# Fitting an antibody Fv to Fe2+ transport system protein A

The site on Fe2+ transport system protein A from Gammaproteobacteria poses a problem of mixed chemistry. Its strands display aliphatic side chains among arginine, lysine, histidine and aspartate, so a binder must cover nonpolar surface without burying charges unpaired. Effects on binding were judged from a model's rating of the interface, with structures and outcomes alike computed rather than measured.

Target sequence: MSTFEHKPFPLALAQESERVKVHLLRGGKSLEMRLTSLGLNVGCELIVLHRKGADLVVIRADSRLALGAGMAQKIMVVREGAAASRH

Starting Fv: VH: QVQLVESGPGRVKPSQTLSLTCTVSGDSIDKKPVELNWIRQPAGKELEWIGRIFEPTITSYNPSLKSRVTISVDRSKNEFSLTLNSVTAADTAVYFCGRDGKDSYVAYWGQGTLVTVSS VL: AIQMTQSPSTLSASVGDRVTITCRASQDVSFLLAWYQQKPGKAPKLLIYDADSLNSGVPTRFSGSGSGTEFTLTISSLQPDDFASYYCQQIVTGVTFGRGTKVEIK

Structure prediction before any mutation:
């Protein structure tokens, strides 16, 4: 039995409406603490909402965050599959 | 096109529970992501956000109302509802339901329903 | 909680005037801000989203600008249909509306 791939990838590459879970925060300790204070800690679930230019907008619980391309590349995520997507 | 219609009693007695339902047509609220909001406006006053629900398990409420408010979704009926407990005259307002379009902003509004809290 | 300070509270203007309304957030909201128009007895109508993006069907005389904590809504040439109340809204944490700006005929 093969397992589905759980390979981490940068949040910057996630598709709109994709539900992902933060796997790893790259960058120094200062960046990690800043992202954690915005609620982007390891294990949290995000939904990609839309893009505006180079910025990515994500939804985490009851907050929305606009992330620049550089920051979004430092947030490694794994796919959770489409949220409750039964179509 | 997406349309929203509020329904519920126009009058509620003090200390009782206000219950409103918003019926969504022209699109399914089963599709994700969808953000559903309740907003109210007392006569001649500013808009006041009551709360929102994104997914059945993700809610956010105005801190001034949080202890009294619940928002829920009935996906089988394409509806969402507002429950506000222990109402007073200060809860008299026009109540709007709203749904986002592209990006969490309220692009679709119901016409509003007046709820009067009085004996 | 993020507080929104909107100014002025009332603005008198004539048809053809350039009108500017400001909104200040108590915390950085990036570009996550909208502007709504509301006429008496009607539901609000979304004008601008993401600080500067024009909603479908909204006249191009409306524009938005700003990011972070300071935002403006501009009407380049006021029309009779534009006499209304205008509200800004942040969506970062919870939802907060400004207290509104009533644009009245001079």
């Amino acid at each position: 039995m093969s397992t589905f791939e759980h390979k981490p990838f940068p949040l910057a590459l996630a598709q709109e409406s994709e539900r992902v879970k933060v796997h790893l925060l790259r960058g120094g300790k200062s960046l990690e603490m800043r992202l954690t204070s915005l609620g982007l800690n390891v294990g949290c679930e995000l939904i990609v909402l839309h893009r505006k230019g180079a910025d990515l907008v994500v939804i985490r619980a009851d907050s929305r965050l606009a992330l620049g391309a550089g920051m979004a590349q430092k947030i490694m995520v794994v796919r959770e599959g489409a949220a409750a997507s039964r179509h | 096109q997406v349309q929203l219609v509020e329904s519920g009693p126009g009058r509620v007695k003090p200390s009782q529970t206000l219950s409103l339902t918003c019926t969504v047509s022209g699109d399914s609220i089963d599709k994700k992501p969808v953000e559903l909001n309740w907003i109210r406006q007392p006569a001649g006053k500013e808009l006041e956000w009551i709360g929102r629900i994104f997914e059945p398990t993700i809610t956010s409420y105005n801190p001034s109302l949080k202890s009294r408010v619940t928002i829920s979704v009935d996906r089988s009926k394409n509806e969402f509802s507002l429950t506000l407990n222990s109402v007073t005259a200060a809860d008299t307002a026009v109540y709007f339901c709203g749904r986002d379009g592209k990006d969490s902003y309220v692009a679709y509004w119901g016409q509003g329903t007046l709820v009067t809290v009085s004996s | 909680a993020i507080q929104m300070t909107q100014s002025p509270s009332t603005l008198s203007a004539s048809v053809g005037d350039r009108v500017t309304i400001t909104c200040r957030a108590s915390q950085d909201v990036s570009f996550l801000l909208a502007w709504y128009q509301q006429k008496p007895g009607k539901a609000p109508k979304l004008l601008i989203y993401d600080a500067d993006s024009l909603n479908s069907g909204v006249p191009t005389r409306f524009s938005g600008s700003g990011s972070g904590t300071e935002f403006t809504l501009t009407i380049s040439s006021l029309q009779p249909d534009d006499f209304a109340s205008y509200y800004c809204q942040q969506i970062v944490t919870g939802v907060t509306f400004g207290r509104g700006t009533k644009v009245e005929i001079k």

HC and LC mark the binder's heavy and light chains, and residues without either label belong to the target. Numbering is sequential along each chain and follows no antibody scheme.

## 1. HC F54L

HC F54L was predicted to be beneficial and became the best design so far. In CDR-H2, phenylalanine had rested against Ile47 and Ile59, whereas leucine touched only Ile59. Reduced contact does not explain a gain, though the smaller hydrophobic side chain may have fitted this strand surface more comfortably.

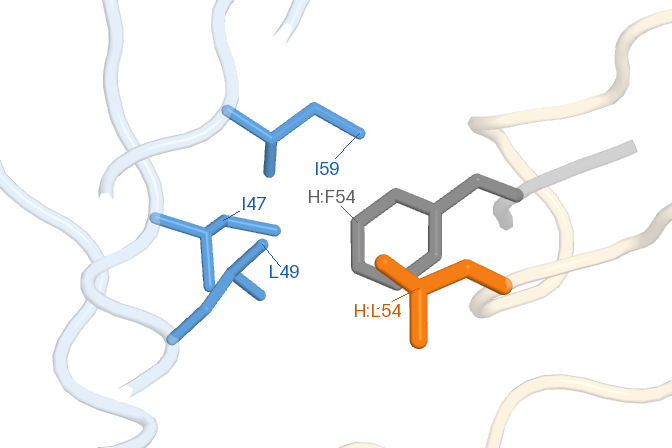
HC F54L beside Ile47, Leu49 and Ile59, with the old side chain gray, the new one orange and target residues blue. Each close-up shows one of several predicted models, with close polar atoms joined by dashes; the discussion ignores those that don't recur across predictions.

## 2. HC L54Q + LC L32W + LC I91E

With HC L54Q + LC L32W + LC I91E, predicted affinity was far lower, and the changes were dropped. The original side chains had covered Ile59, Val57 and Arg64. The variant could not be placed reliably, so its contacts were unknown. Added polarity and bulk on that surface may have been responsible.

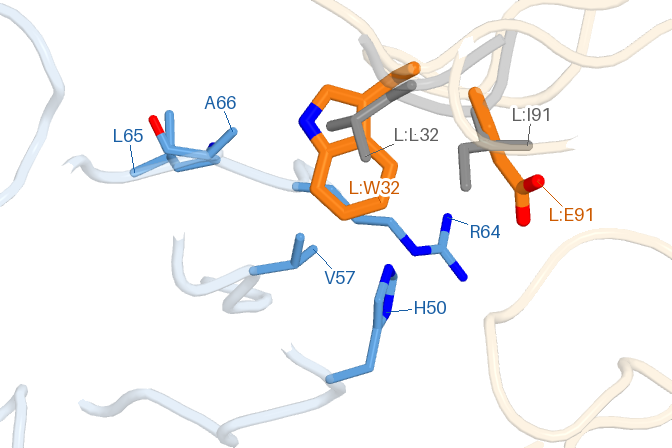
LC L32W + LC I91E overlaid on the earlier design's pose, near His50, Val57 and Arg64.

## 3. HC P33L + HC D103S + LC T93R

The modelled interface improved with HC P33L + HC D103S + LC T93R, and all three were carried forward. HC Leu33 in CDR-H1 kept proline's contact with Ser17 and also reached Leu49. HC Ser103 lay against His50 as aspartate had, while LC Arg93, like threonine, only grazed Asp62 and Ser63. Elsewhere, HC Lys32 met Ser17, and HC Glu55 recovered the starting design's salt bridge to Arg19. Covering Leu49 plausibly helped, but no change was tested alone.

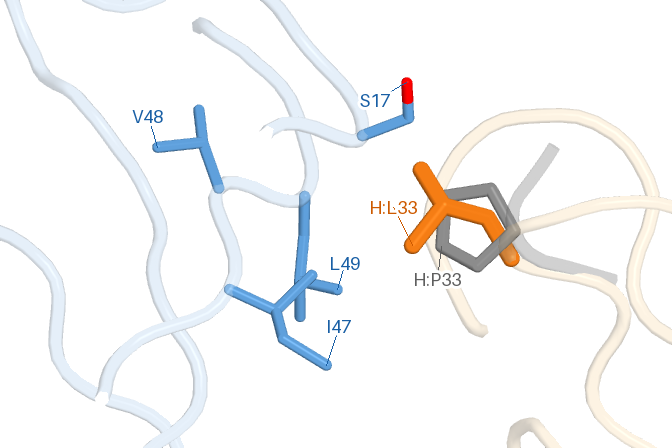
HC P33L with target Ser17, Ile47, Val48 and Leu49.

## 4. HC L54V + HC S60R + LC S30E

HC L54V + HC S60R + LC S30E was far inferior by the score and was discarded. HC Arg60 formed a salt bridge with Asp62 and LC Glu30 leaned on Ala66, where the serines had hardly made contact. However, the shorter HC Val54 left Ile59, as did HC Ile58. Uncovering this hydrophobic residue may have outweighed the new ion pair.

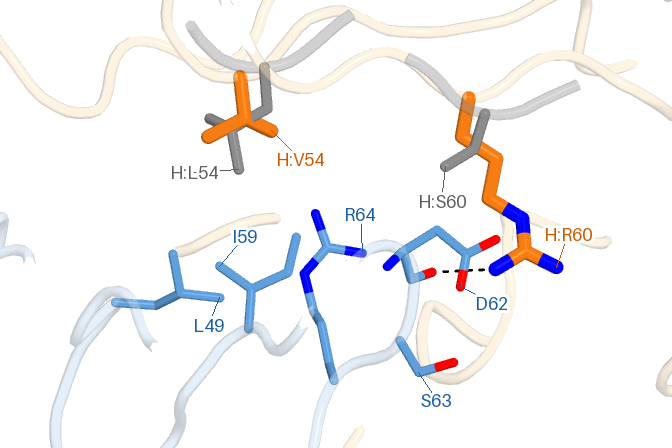
HC S60R + HC L54V near Ile59, Asp62 and Arg64.

## 5. HC E35D + HC R52Y + LC G94L

HC E35D + HC R52Y + LC G94L was predicted to be neutral and was not adopted. HC Asp35 preserved the salt bridge to Arg64, and HC Tyr52 replaced a like-charge approach to that arginine with packing. LC Leu94 gained packing and a backbone hydrogen bond at Asp62, while the HC Glu55 bridge to Arg19 disappeared. Gains and losses may have cancelled.

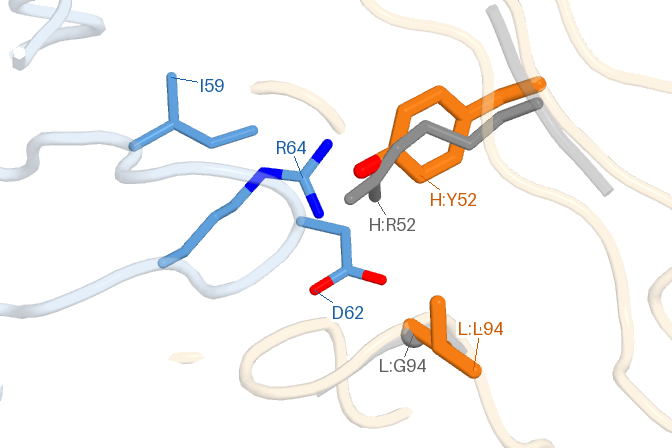
HC R52Y + LC G94L with Ile59, Asp62 and Arg64.

## 6. HC S60A

HC S60A left predicted affinity about the same, so serine stayed. Both side chains only brushed Asp62, suggesting that the hydroxyl contributed little. HC Ile58 lost contact with Ile59 at no evident cost.

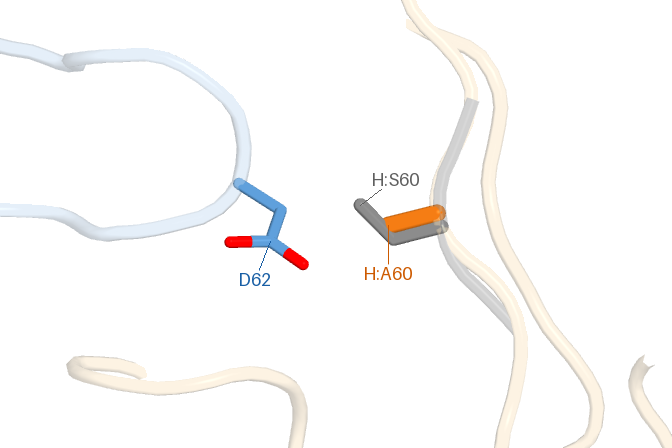
HC S60A beside target Asp62.

## 7. HC T57W + LC L32E + LC D50W

The modelled interface deteriorated sharply under HC T57W + LC L32E + LC D50W, and none was kept. LC Glu32 retained leucine's contact with Val57 but not Arg64. LC Trp50 still lay against His50 and Lys52 but lacked aspartate's hydrogen bond to the histidine. HC Trp57 reached Ala84, outside the main site, while CDR-H3 lost its packing against His50 and Arg64. A carboxylate against valine and the missing hydrogen bond were both plausible costs.

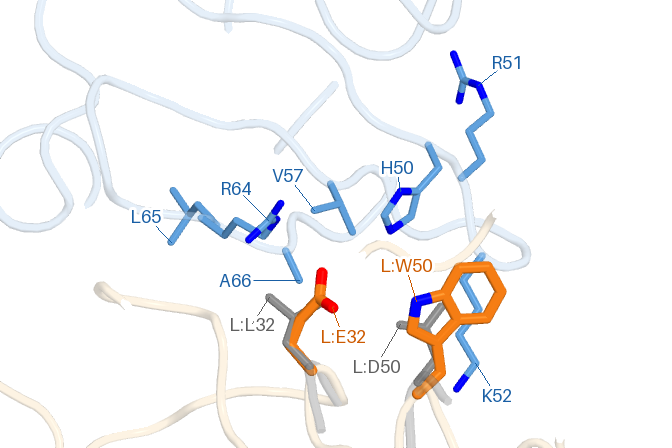
LC D50W + LC L32E near His50, Lys52, Val57 and Arg64.

## 8. HC L54K

HC L54K was predicted to be deleterious, and leucine was retained. Lysine gave up Ile59 and brought a positive charge close to Arg64. CDR-H1 contacts also changed, with HC Leu33 trading Leu49 for Ile47 and HC Lys32 leaving Ser17. This single change suggested that the position suits a nonpolar side chain fitted to Ile59.

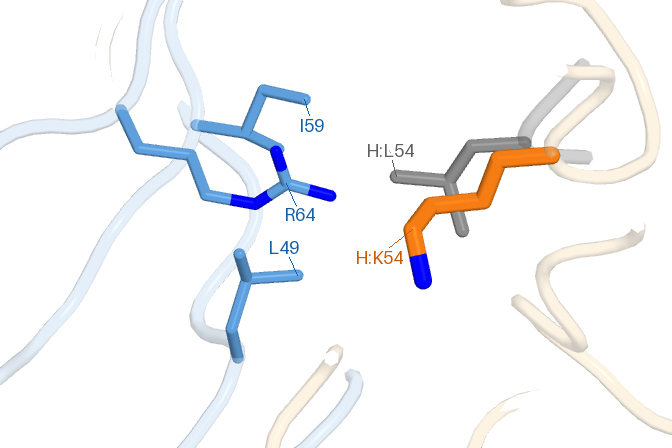
HC L54K with Leu49, Ile59 and Arg64.

## 9. LC V92A

By the score, LC V92A was about level with the best design so far, which stood. The hydrogen bond from this CDR-L3 position to Arg64 joined backbone to backbone, which probably made valine's extra methyl groups dispensable. LC Gly94 gained a backbone bond to Asp62, and HC Glu55 parted from Arg19.

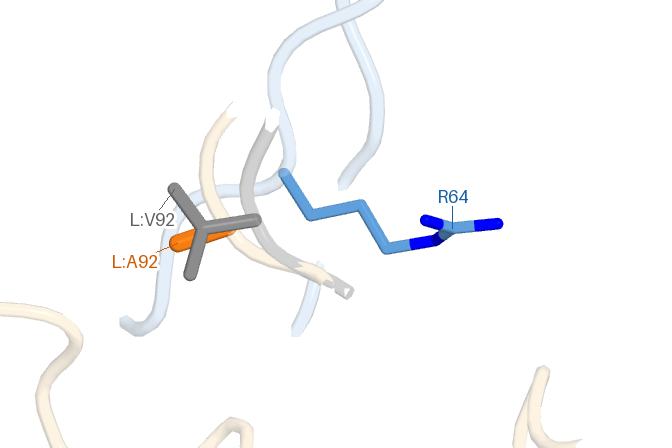
LC V92A beside target Arg64.

## 10. HC E55Q + LC D52Y + LC I91V

Predicted affinity fell steeply with HC E55Q + LC D52Y + LC I91V, which was set aside. Replacing the acids removed salt bridges to Arg19 and Lys52, although LC Tyr52 still touched the lysine. LC Val91 kept isoleucine's contacts with Arg64, but packing around His50 thinned. Since the Arg19 bridge had also vanished in neutral steps, the Lys52 pairing seemed the costlier loss.

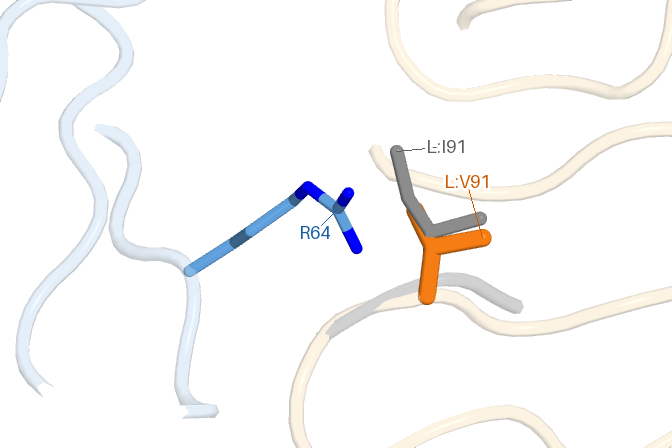
LC I91V next to target Arg64.

## 11. HC E35Q + LC F31V + LC D52Y

HC E35Q + LC F31V + LC D52Y was predicted to be strongly deleterious and went no further. LC Phe31 in CDR-L1 had spanned Lys52, Asp55, Val57 and Ala66, whereas valine made no lasting contact. LC Tyr52 lost hold of Lys52, and HC Gln35 offered Arg64 a hydrogen bond in place of a salt bridge. Losses of aromatic coverage and charge pairing could both have contributed.

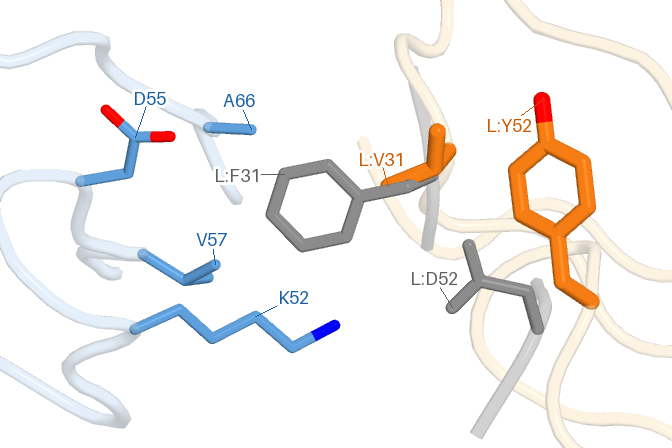
LC F31V + LC D52Y with Lys52, Asp55, Val57 and Ala66.

## 12. HC I58Y + LC I91Y + LC V92E

HC I58Y + LC I91Y + LC V92E scored far below the best design so far and was dropped. HC Tyr58 contacted Ile47 and Ala61 instead of Ile59. LC Tyr91 lost isoleucine's packing and backbone hydrogen bond with Arg64, and HC Ser104 also stopped packing there, though LC Glu92 kept its backbone bond. Tyrosine may have been too bulky beside the arginine.

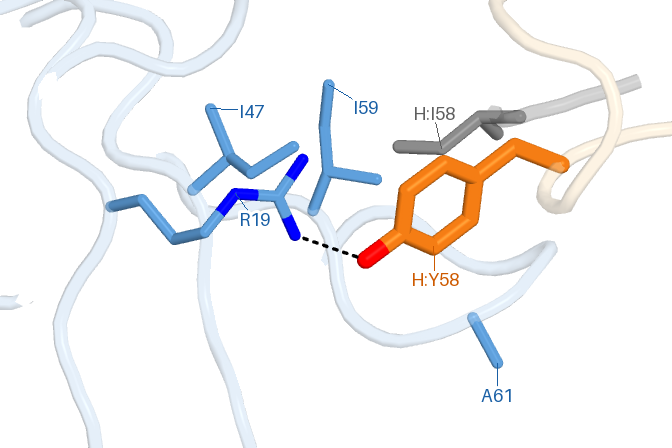
HC I58Y near Arg19, Ile47, Ile59 and Ala61.

## 13. HC S103L + LC S30I + LC V92W

With HC S103L + LC S30I + LC V92W, the modelled interface deteriorated greatly, so the earlier residues stayed. LC Trp92 lay across Arg64, Leu65 and Ala66 but lost the backbone bond to Arg64. HC Leu103 only skimmed His50, and LC Ile30 remained peripheral. The binder shifted on the target, perhaps to accommodate the larger side chains.

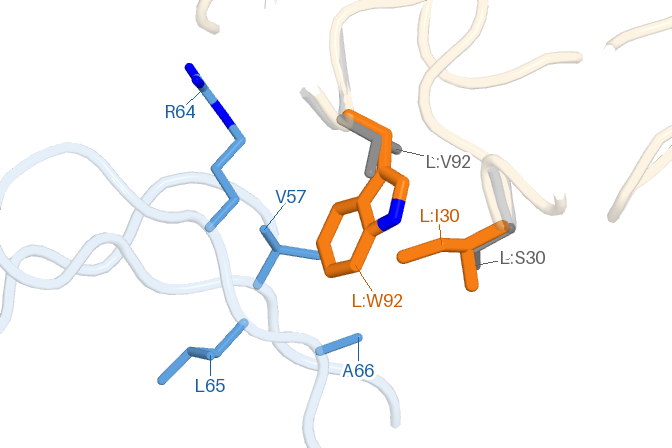
LC V92W + LC S30I near Val57, Arg64, Leu65 and Ala66, with the old binder overlaid on the new pose.

## 14. HC E35H + LC S53D + LC V92E

HC E35H + LC S53D + LC V92E gave much lower predicted affinity and was discarded. HC His35 reduced the Arg64 salt bridge to a hydrogen bond, LC Asp53 made the opposite exchange at Lys52, and LC Glu92 preserved its backbone bond. Alongside steps 5 and 11, this suggested a preference for an acid at HC position 35. However, LC V92E also appeared in step 12 and could have shared the blame.

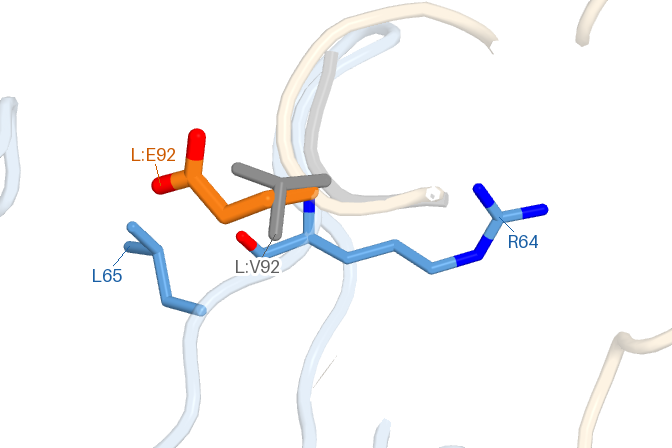
LC V92E with target Arg64 and Leu65.

## 15. HC R52I + HC L54N + LC L32F

HC R52I + HC L54N + LC L32F was markedly inferior by the score and was not kept. It removed a positive charge near Arg64 but also replaced the leucines covering Ile59, Val57 and Arg64. No dependable binding geometry emerged to explain the result, as in step 2, where the same leucines were changed.

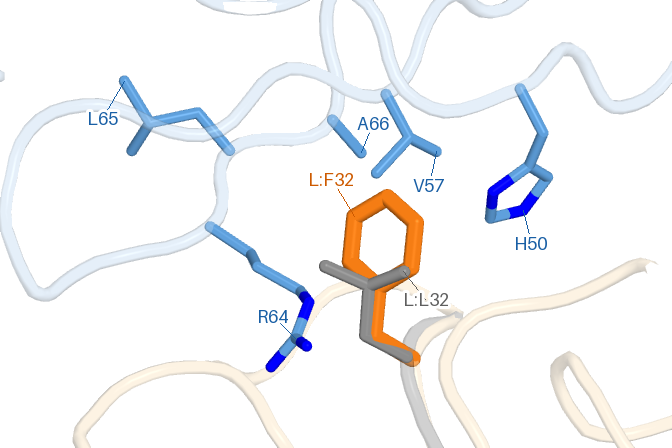
LC L32F superimposed on the earlier design's pose, near His50, Val57 and Arg64.

## The resulting design and the target's preferences

The best design overall came from step 3 and carried HC P33L + HC F54L + HC D103S + LC T93R. Its interface was modelled with confidence, and its predicted affinity was far higher than at the start.

Final Fv: VH: QVQLVESGPGRVKPSQTLSLTCTVSGDSIDKKLVELNWIRQPAGKELEWIGRILEPTITSYNPSLKSRVTISVDRSKNEFSLTLNSVTAADTAVYFCGRDGKSSYVAYWGQGTLVTVSS VL: AIQMTQSPSTLSASVGDRVTITCRASQDVSFLLAWYQQKPGKAPKLLIYDADSLNSGVPTRFSGSGSGTEFTLTISSLQPDDFASYYCQQIVRGVTFGRGTKVEIK

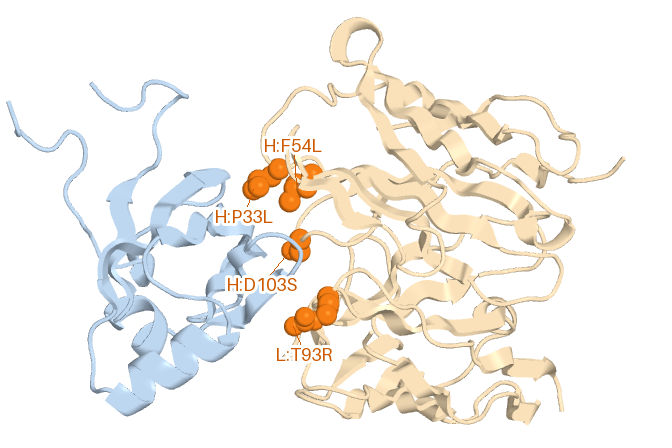
The final complex, with the target pale blue, the binder pale orange and side chains differing from the start as orange spheres.

The predictions favored moderately sized aliphatic side chains over the target's strands. The clearest case was HC Leu54 on Ile59, which outperformed both phenylalanine and lysine. Evidence from combined changes supported HC Leu33 on Leu49, LC Leu32 on Val57 and Arg64, LC Ile91 on Arg64, and the broad ring of LC Phe31.

Among polar contacts, the predictions favored an acid at HC position 35 for Arg64, LC Asp50 for His50, LC Asp52 for Lys52, and an intact backbone bond from LC position 92 to Arg64. The Arg19 bridge appeared more expendable, and alanine was tolerated at HC position 60 and LC position 92. The models argued against polar or charged replacements for the packing leucines, extra bulk at LC positions 32, 91 and 92, and new salt bridges gained at the expense of these central contacts.